Target, a DinB family protein from Actinomycetes: MELMSKTSLALLEHAFDQMLVVAEVLGEPRIHQRPLGPATNAVGALIVHCCEVTEFWLGPVALRRPSDRDREAEFSAVESLDDLHRRVATCVSTASRDLEWIAAGLGGGVNGAREFLPGTDRPDSAVVLYVGKELFQHLGHIELAADALRQSLDPTPP

Starting minibinder: MDPYEEQGRRRFKDAIKKFKESGPSDSEEYEKLKRAARVMLKQGQEDVLEEVIEEVRDRGSSDDSEEIYEILKKMVEEVREELEEEEDD

Co-folded model of the target and the binder:
Amino acid sequence: MELMSKTSLALLEHAFDQMLVVAEVLGEPRIHQRPLGPATNAVGALIVHCCEVTEFWLGPVALRRPSDRDREAEFSAVESLDDLHRRVATCVSTASRDLEWIAAGLGGGVNGAREFLPGTDRPDSAVVLYVGKELFQHLGHIELAADALRQSLDPTPP
Amino acid sequence: MDPYEEQGRRRFKDAIKKFKESGPSDSEEYEKLKRAARVMLKQGQEDVLEEVIEEVRDRGSSDDSEEIYEILKKMVEEVREELEEEEDD
Repeated sequence: MELMSKTSLALLEHAFDQMLVVAEVLGEPRIHQRPLGPATNAVGALIVHCCEVTEFWLGPVALRRPSDRDREAEFSAVESLDDLHRRVATCVSTASRDLEWIAAGLGGGVNGAREFLPGTDRPDSAVVLYVGKELFQHLGHIELAADALRQSLDPTPP
Repeated sequence: MDPYEEQGRRRFKDAIKKFKESGPSDSEEYEKLKRAARVMLKQGQEDVLEEVIEEVRDRGSSDDSEEIYEILKKMVEEVREELEEEEDD
């Protein structure tokens, strides 16, 4: 049974909406600050990364659309809050169109998704689940990063 | 050259090719063809869809090409009717 494109899109939109809420509450410049340690990423960079992951896996990987994405060009660009909203809106619009093709069972069928969900009889649907997993994983990271940033600037004992 | 229109064009042409190879009585390939047309219509690619259908007629010089053309036209009308029935909100 195919994943419904509306349900899949709603899941991805929810993740992005929550990321943008966190970014709005943090504000600039905090969305560009690394909370702790060299392995942590800024909230703004994580949101842009989530957009690129979503676009890359749903189009080029799932639908074999040509891509000139440079995966190794990390999200080093610093986006304003307004630019982050526009970036997410573009991503969601792109995802909406790609999810309709995927839901129709017209994806490529051959992709890396079987590495994540071995034994699936729907590898194109598995790509959608992989993207959802990635987005909510990063949302959790974003929420923790935001908590760390707020605690370091305004610590209030319980 | 909108890459989303190019994607739609390519996938619809591929679906037509597979439908022609399997024969007009193959319900599985017909349903795949309908699903491709449905996605294109939902995404505002009606002009691209019609261009591809007209190419089937124009490139063909045989009765088979005209038969496939008529099947595609009827199929698109079916999809349009189905989409209109779903817009009852």

The site centers on the target's helical stretch from Thr94 to Ala104, including the exposed Trp101, flanked by Leu63, Arg64, Arg65 and Leu106. The binder meets it with Tyr4, Gln7 and Arg11 from helix 1, and Arg35, Ala36, Val39, Met40, Lys42 and Gln43 from helix 2. All complexes here are models, so every structure and binding outcome is predicted rather than measured. Each mutant is compared with the reference, the best design so far.

## Mutant 1

Gln7Asn with Val39Ala is predicted to diminish binding sharply. In the reference, Gln7 lies against target Leu63 and hydrogen-bonds to Arg65, while Val39 covers target Glu100 and Trp101. Both swaps shorten side chains and may leave gaps, but the mutant yields no reliable model.

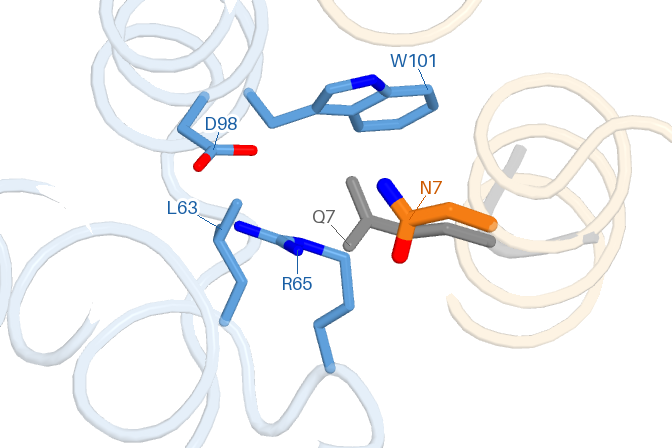
Gln7Asn near target Leu63, Arg65 and Trp101, with the old side chain gray, the new one orange and target residues blue, as in all close-ups. The close-ups each come from a single predicted structure, whose polar contacts are dashed; some don't hold up in repeat predictions, and the text doesn't count them.

## Mutant 2

Tyr4Thr with Lys42Leu comes out far behind in the prediction, with no dependable placement. Threonine cannot match the ring's spread over target Arg65, Thr94 and Arg97, and leucine cannot keep Lys42's salt bridge to target Glu100. Either loss could be responsible.

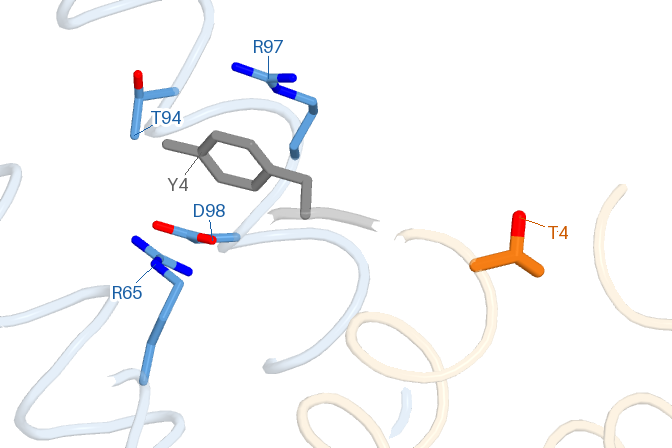
Tyr4Thr laid onto the earlier pose, near target Arg65, Thr94 and Arg97.

## Mutant 3

The Ala36Leu, Met40Lys mutant is predicted to bind much more weakly. Both original residues rest on target Trp101. No trustworthy complex emerges, but leucine may crowd the indole, and lysine brings charge to a nonpolar contact.

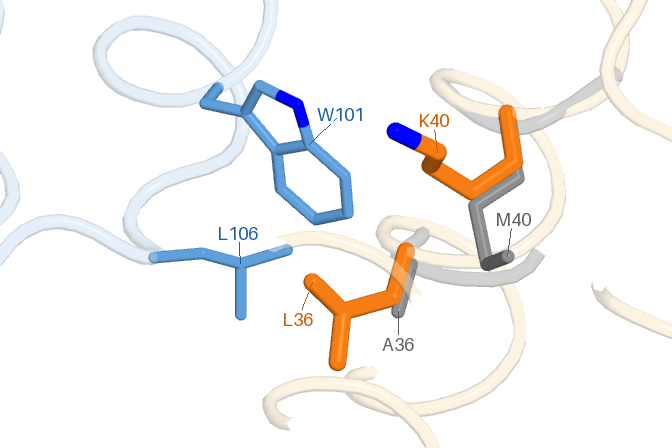
Ala36Leu and Met40Lys laid onto the earlier pose, near target Trp101 and Leu106.

## Mutant 4

Val39Ile leaves predicted binding about the same. Isoleucine touches target Glu100 and Trp101 just as valine does, so the extra carbon seems tolerated but unrewarded. The reference keeps valine.

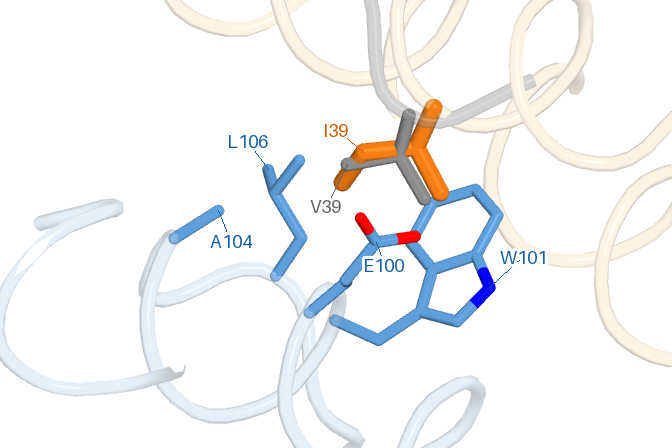
Val39Ile near target Glu100 and Trp101.

## Mutant 5

Gln43Glu is predicted to diminish binding, and its placement is uncertain. Gln43 lies along target Arg97 and hydrogen-bonds to its backbone, to Glu100 and to Trp101. Glutamate has nearly the same shape, but cannot donate hydrogen bonds and probably repels Glu100.

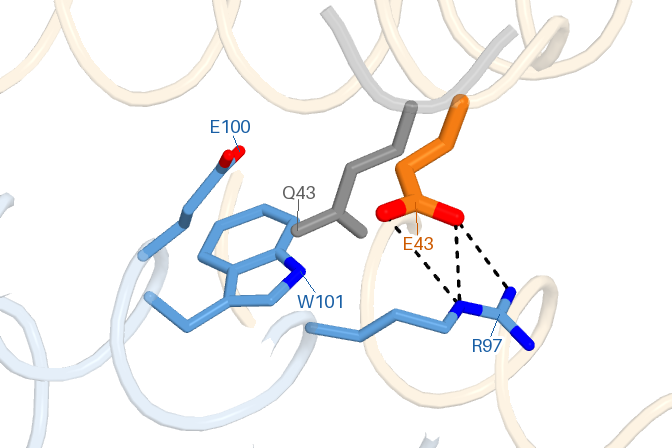
Gln43Glu near target Arg97, Glu100 and Trp101.

## Mutant 6

Gln7Ala with Arg11Val comes out behind in the prediction, without a credible pose. Arg11 normally lies on target Leu63 and Trp101 and hydrogen-bonds to the backbone of Leu63 and Leu106. Shortening it together with Gln7 may leave too little against Leu63.

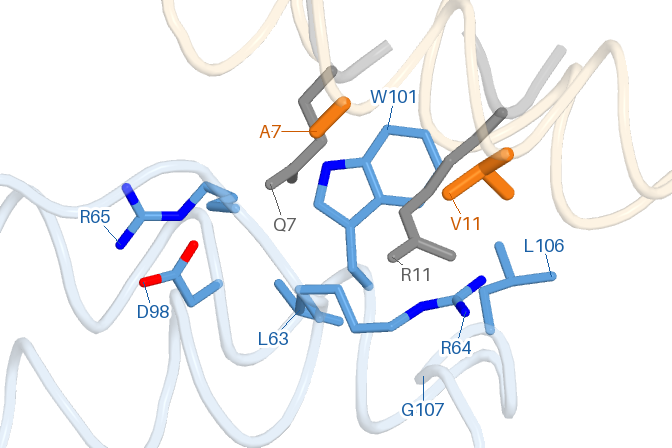
Arg11Val and Gln7Ala near target Leu63, Arg65, Trp101 and Leu106.

## Mutant 7

Tyr4Phe is predicted to boost binding and becomes the reference. The ring stays against target Arg65, Thr94 and Arg97, giving up the hydrogen bond to Thr94, while binder Arg38 gains a salt bridge to target Glu2. The ring seems to be what counts, and the hydroxyl may not repay the cost of shedding its water.

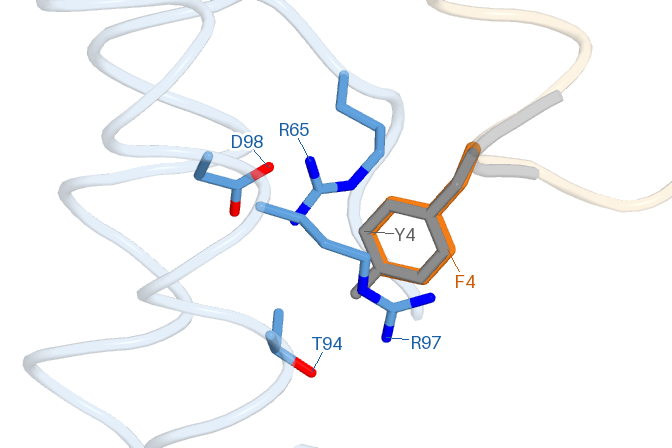
Tyr4Phe near target Arg65, Thr94 and Arg97.

## Mutant 8

With Gln43Arg, the binder is predicted to bind far more weakly and finds no convincing position. Arginine might pair with target Glu100, but it is longer than glutamine and brings positive charge beside target Arg97. Since glutamate also falls behind, this spot appears to prefer a neutral amide.

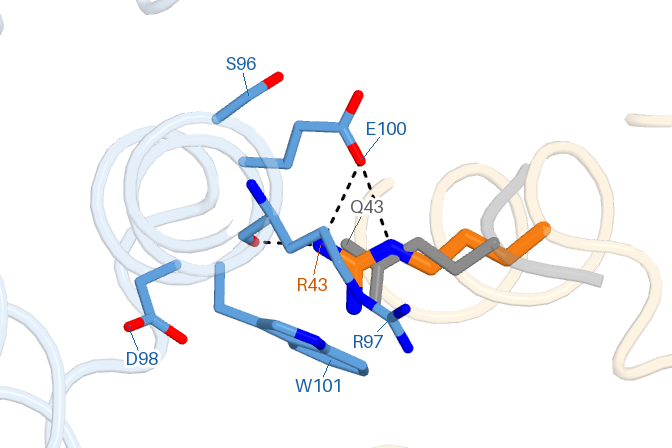
Gln43Arg near target Arg97, Glu100 and Trp101.

## Mutant 9

Arg11Leu with Ala36Ser comes out far behind in the prediction. Leucine forfeits Arg11's hydrogen bonds to the target backbone, and serine puts a hydroxyl where alanine meets target Trp101. The modeled complex is unreliable, and the two effects cannot be separated.

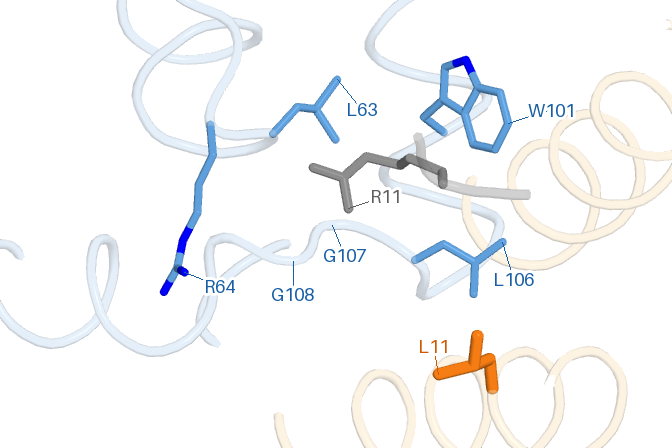
Arg11Leu laid onto the earlier pose, near target Leu63, Trp101 and Leu106.

## Mutant 10

Gln45His makes no appreciable difference to predicted binding and is not kept. Neither side chain, on helix 3, holds a steady contact with the target. Binder Arg11 loses touch with target Leu63, and binder Ala36 with Trp101, at no evident cost.

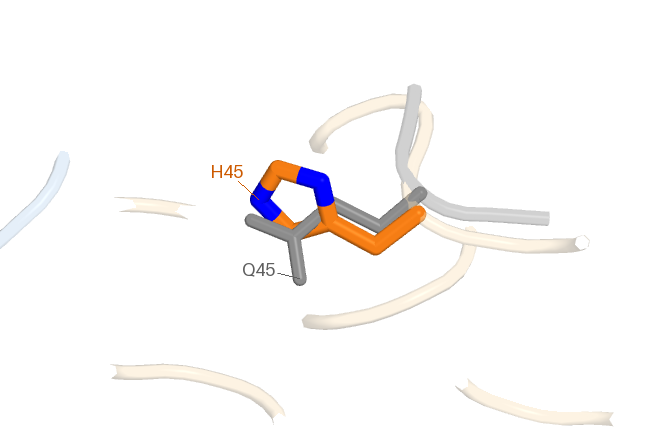
Gln45His, with no target residue close enough to draw.

## Mutant 11

Arg10Met with Arg11Leu is predicted to diminish binding. In the reference, Arg10 hydrogen-bonds to the backbone of target Leu63 and Arg64. With both arginines gone, the binder moves: Met10 meets target Leu36, Ala39 and Thr40, and Leu11 meets target Pro35, Leu36 and Leu144. Losing these polar anchors together may let another nonpolar patch compete.

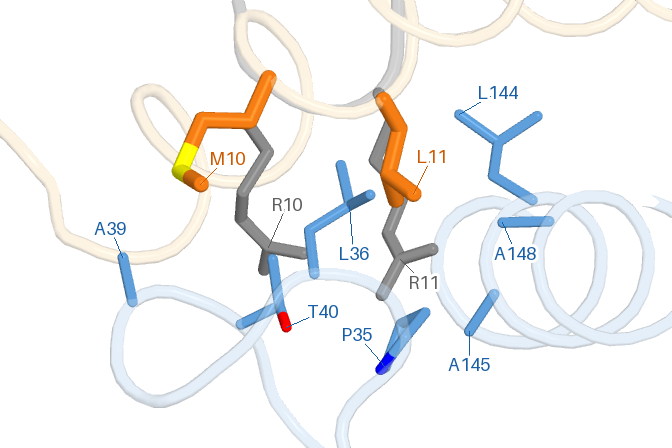
Arg11Leu and Arg10Met, with the old binder laid onto the new pose, near target Pro35, Leu36, Ala39, Thr40 and Leu144.

## Mutant 12

The Phe4Asp, Arg10Phe mutant is predicted to bind much more weakly, with no well-defined complex. Aspartate might attract target Arg65 and Arg97, but lacks the broad face that the ring lays against them. Phenylalanine at position 10, meanwhile, cannot maintain arginine's hydrogen bonds to the target backbone.

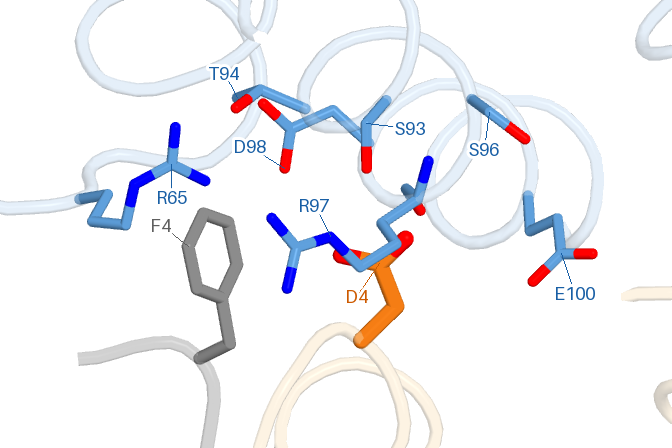
Phe4Asp laid onto the earlier pose, near target Arg65, Thr94 and Arg97.

## Mutant 13

Phe4Val with Arg35Asn comes out behind in the prediction. Val4 retains target Arg97 but loses Arg65 and Thr94. Arg35 lies on target Ala104 and hydrogen-bonds to its backbone, whereas asparagine only grazes Ala104 and Leu106. Binder Asp2 gains a salt bridge to target Arg97, but binder Arg38 loses its own to Glu2. Both swaps appear to sacrifice useful reach.

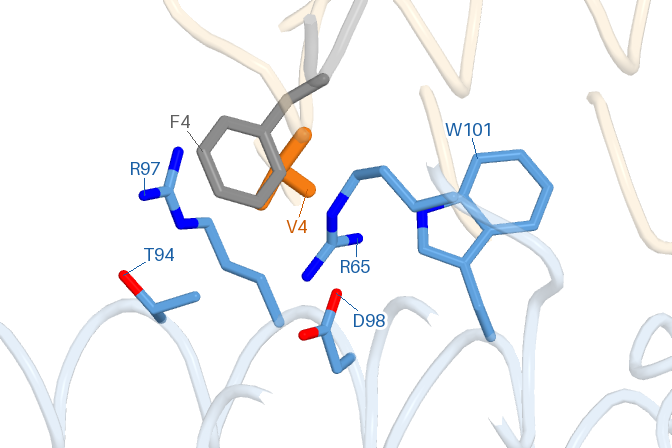
Phe4Val near target Arg65, Thr94 and Arg97.

## Mutant 14

Arg10Tyr with Arg11Glu is predicted to diminish binding greatly, leaving the pose in doubt. Both arginines donate hydrogen bonds to the target backbone around Leu63. Glutamate would instead face those carbonyl oxygens with a negative charge, and the rigid tyrosine may fit poorly.

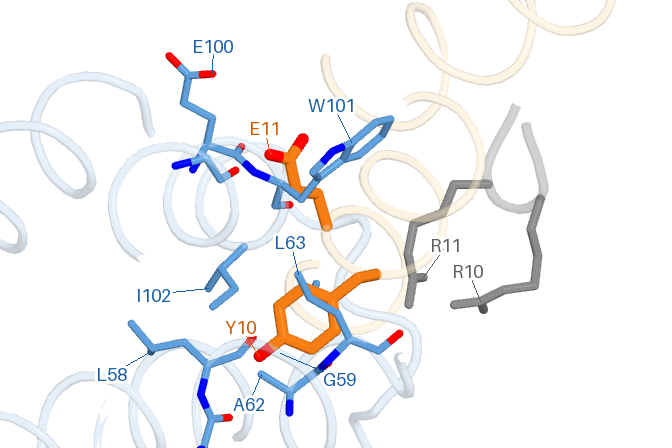
Arg11Glu and Arg10Tyr laid onto the earlier pose, near target Leu63, Arg97 and Trp101.

## Mutant 15

The Gln7Thr, Arg11Leu mutant is predicted to bind more tightly and becomes the reference. Thr7 keeps contact with target Leu63 but not the hydrogen bond to Arg65, and Leu11 rests on target Trp101 without arginine's backbone bonds. Binder Asp14 gains a salt bridge to target Arg64, although binder Arg10 now sits close to that same positive charge. Leucine suits an indole surface, yet it falls behind in mutants 9 and 11, so its value probably depends on its neighbors.

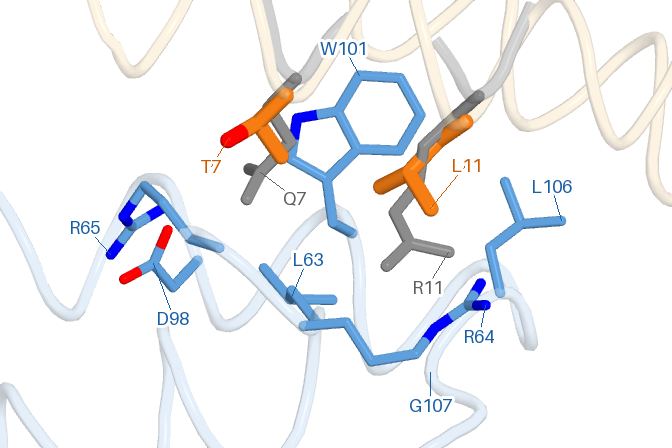
Arg11Leu and Gln7Thr near target Leu63, Arg64, Arg65 and Trp101.

## Mutant 16

Arg10Met with Gln45His comes out ahead in the prediction, and both swaps enter the reference. Met10 gives up the backbone hydrogen bonds but still lies along target Arg64, now without repulsion. Binder Leu11 extends to target Leu63 and Leu106, and Gln43 regains its hydrogen bond to Trp101, which binder Ala36 no longer touches.

His45 makes no lasting target contact and has little effect alone in mutant 10, so methionine is the likelier contributor. Met10 and Leu11 also occur in the displaced mutant 11, suggesting that Thr7, or possibly His45, helps them hold this site.

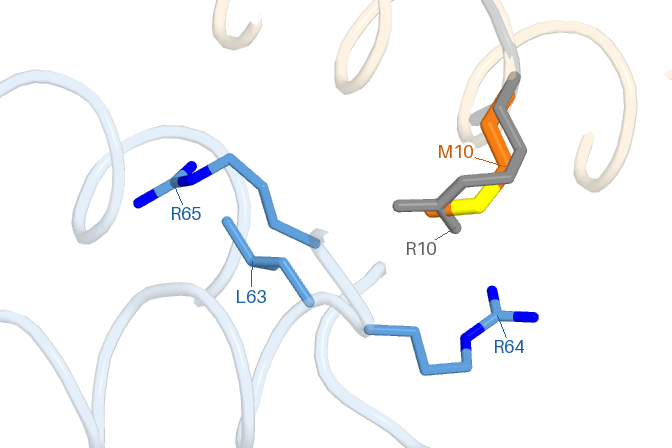
Arg10Met near target Leu63, Arg64 and Arg65.

## Mutant 17

Leu11Ser with Arg38Lys is predicted to diminish binding severely, and no reliable complex forms in the model. Serine is probably too small and polar to span target Leu63, Trp101 and Leu106. Lysine keeps the charge of Arg38 but may not reach target Glu2 as well.

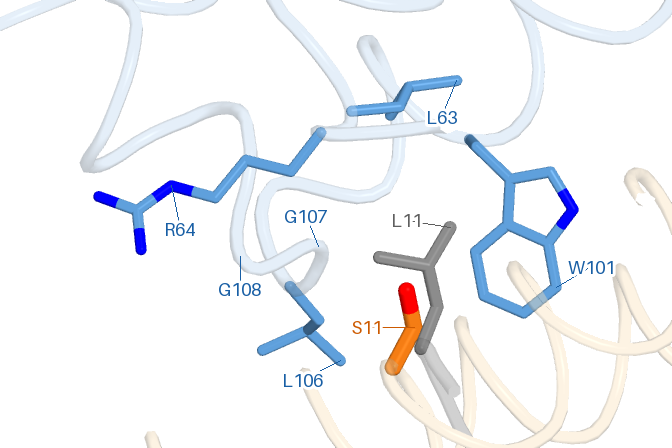
Leu11Ser near target Leu63, Trp101 and Leu106.

## What the target wants

The best design overall is mutant 16, carrying Tyr4Phe, Gln7Thr, Arg10Met, Arg11Leu and Gln45His. Its interface is modeled with confidence, and it is predicted to bind far more tightly than the starting binder.

Final sequence: MDPFEETGRMLFKDAIKKFKESGPSDSEEYEKLKRAARVMLKQGHEDVLEEVIEEVRDRGSSDDSEEIYEILKKMVEEVREELEEEEDD

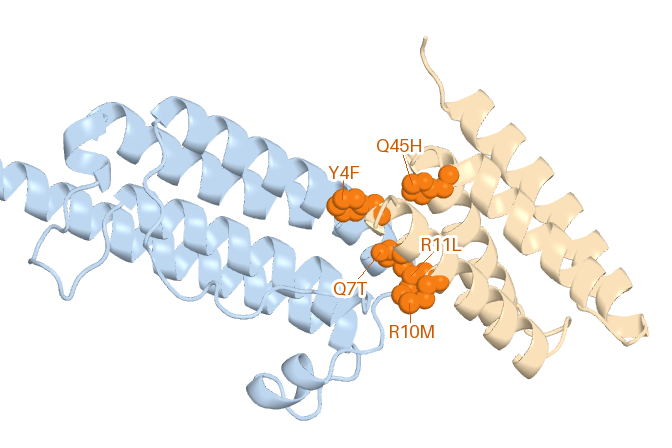
The final complex, with the target pale blue, the binder pale orange and side chains that differ from the start as orange spheres.

The predictions favor a nonpolar center around target Trp101, Leu63 and Leu106. The binder supplies it with Leu11 alongside Thr7, a small Ala36 that now meets Leu106, valine or isoleucine at 39, and Met40. Position 4 does best with an aromatic ring, preferably phenylalanine, across target Arg65, Thr94 and Arg97. Once Thr7 and Leu11 are present, uncharged Met10 appears to suit target Arg64.

Polar contacts surround this center. Binder Gln43 offers a neutral amide to target Arg97, Glu100 and Trp101, and binder Arg35 reaches the backbone of Ala104. Binder Asp14, Arg38 and Lys42 pair with target Arg64, Glu2 and Glu100, respectively, though none is tested alone.

The predictions most directly disfavor a charge of either sign at position 43. On the less certain evidence of paired swaps, they also argue against small side chains at 4, serine or glutamate at 11, aromatic rings at 10, and added bulk or polarity at 36 and 40.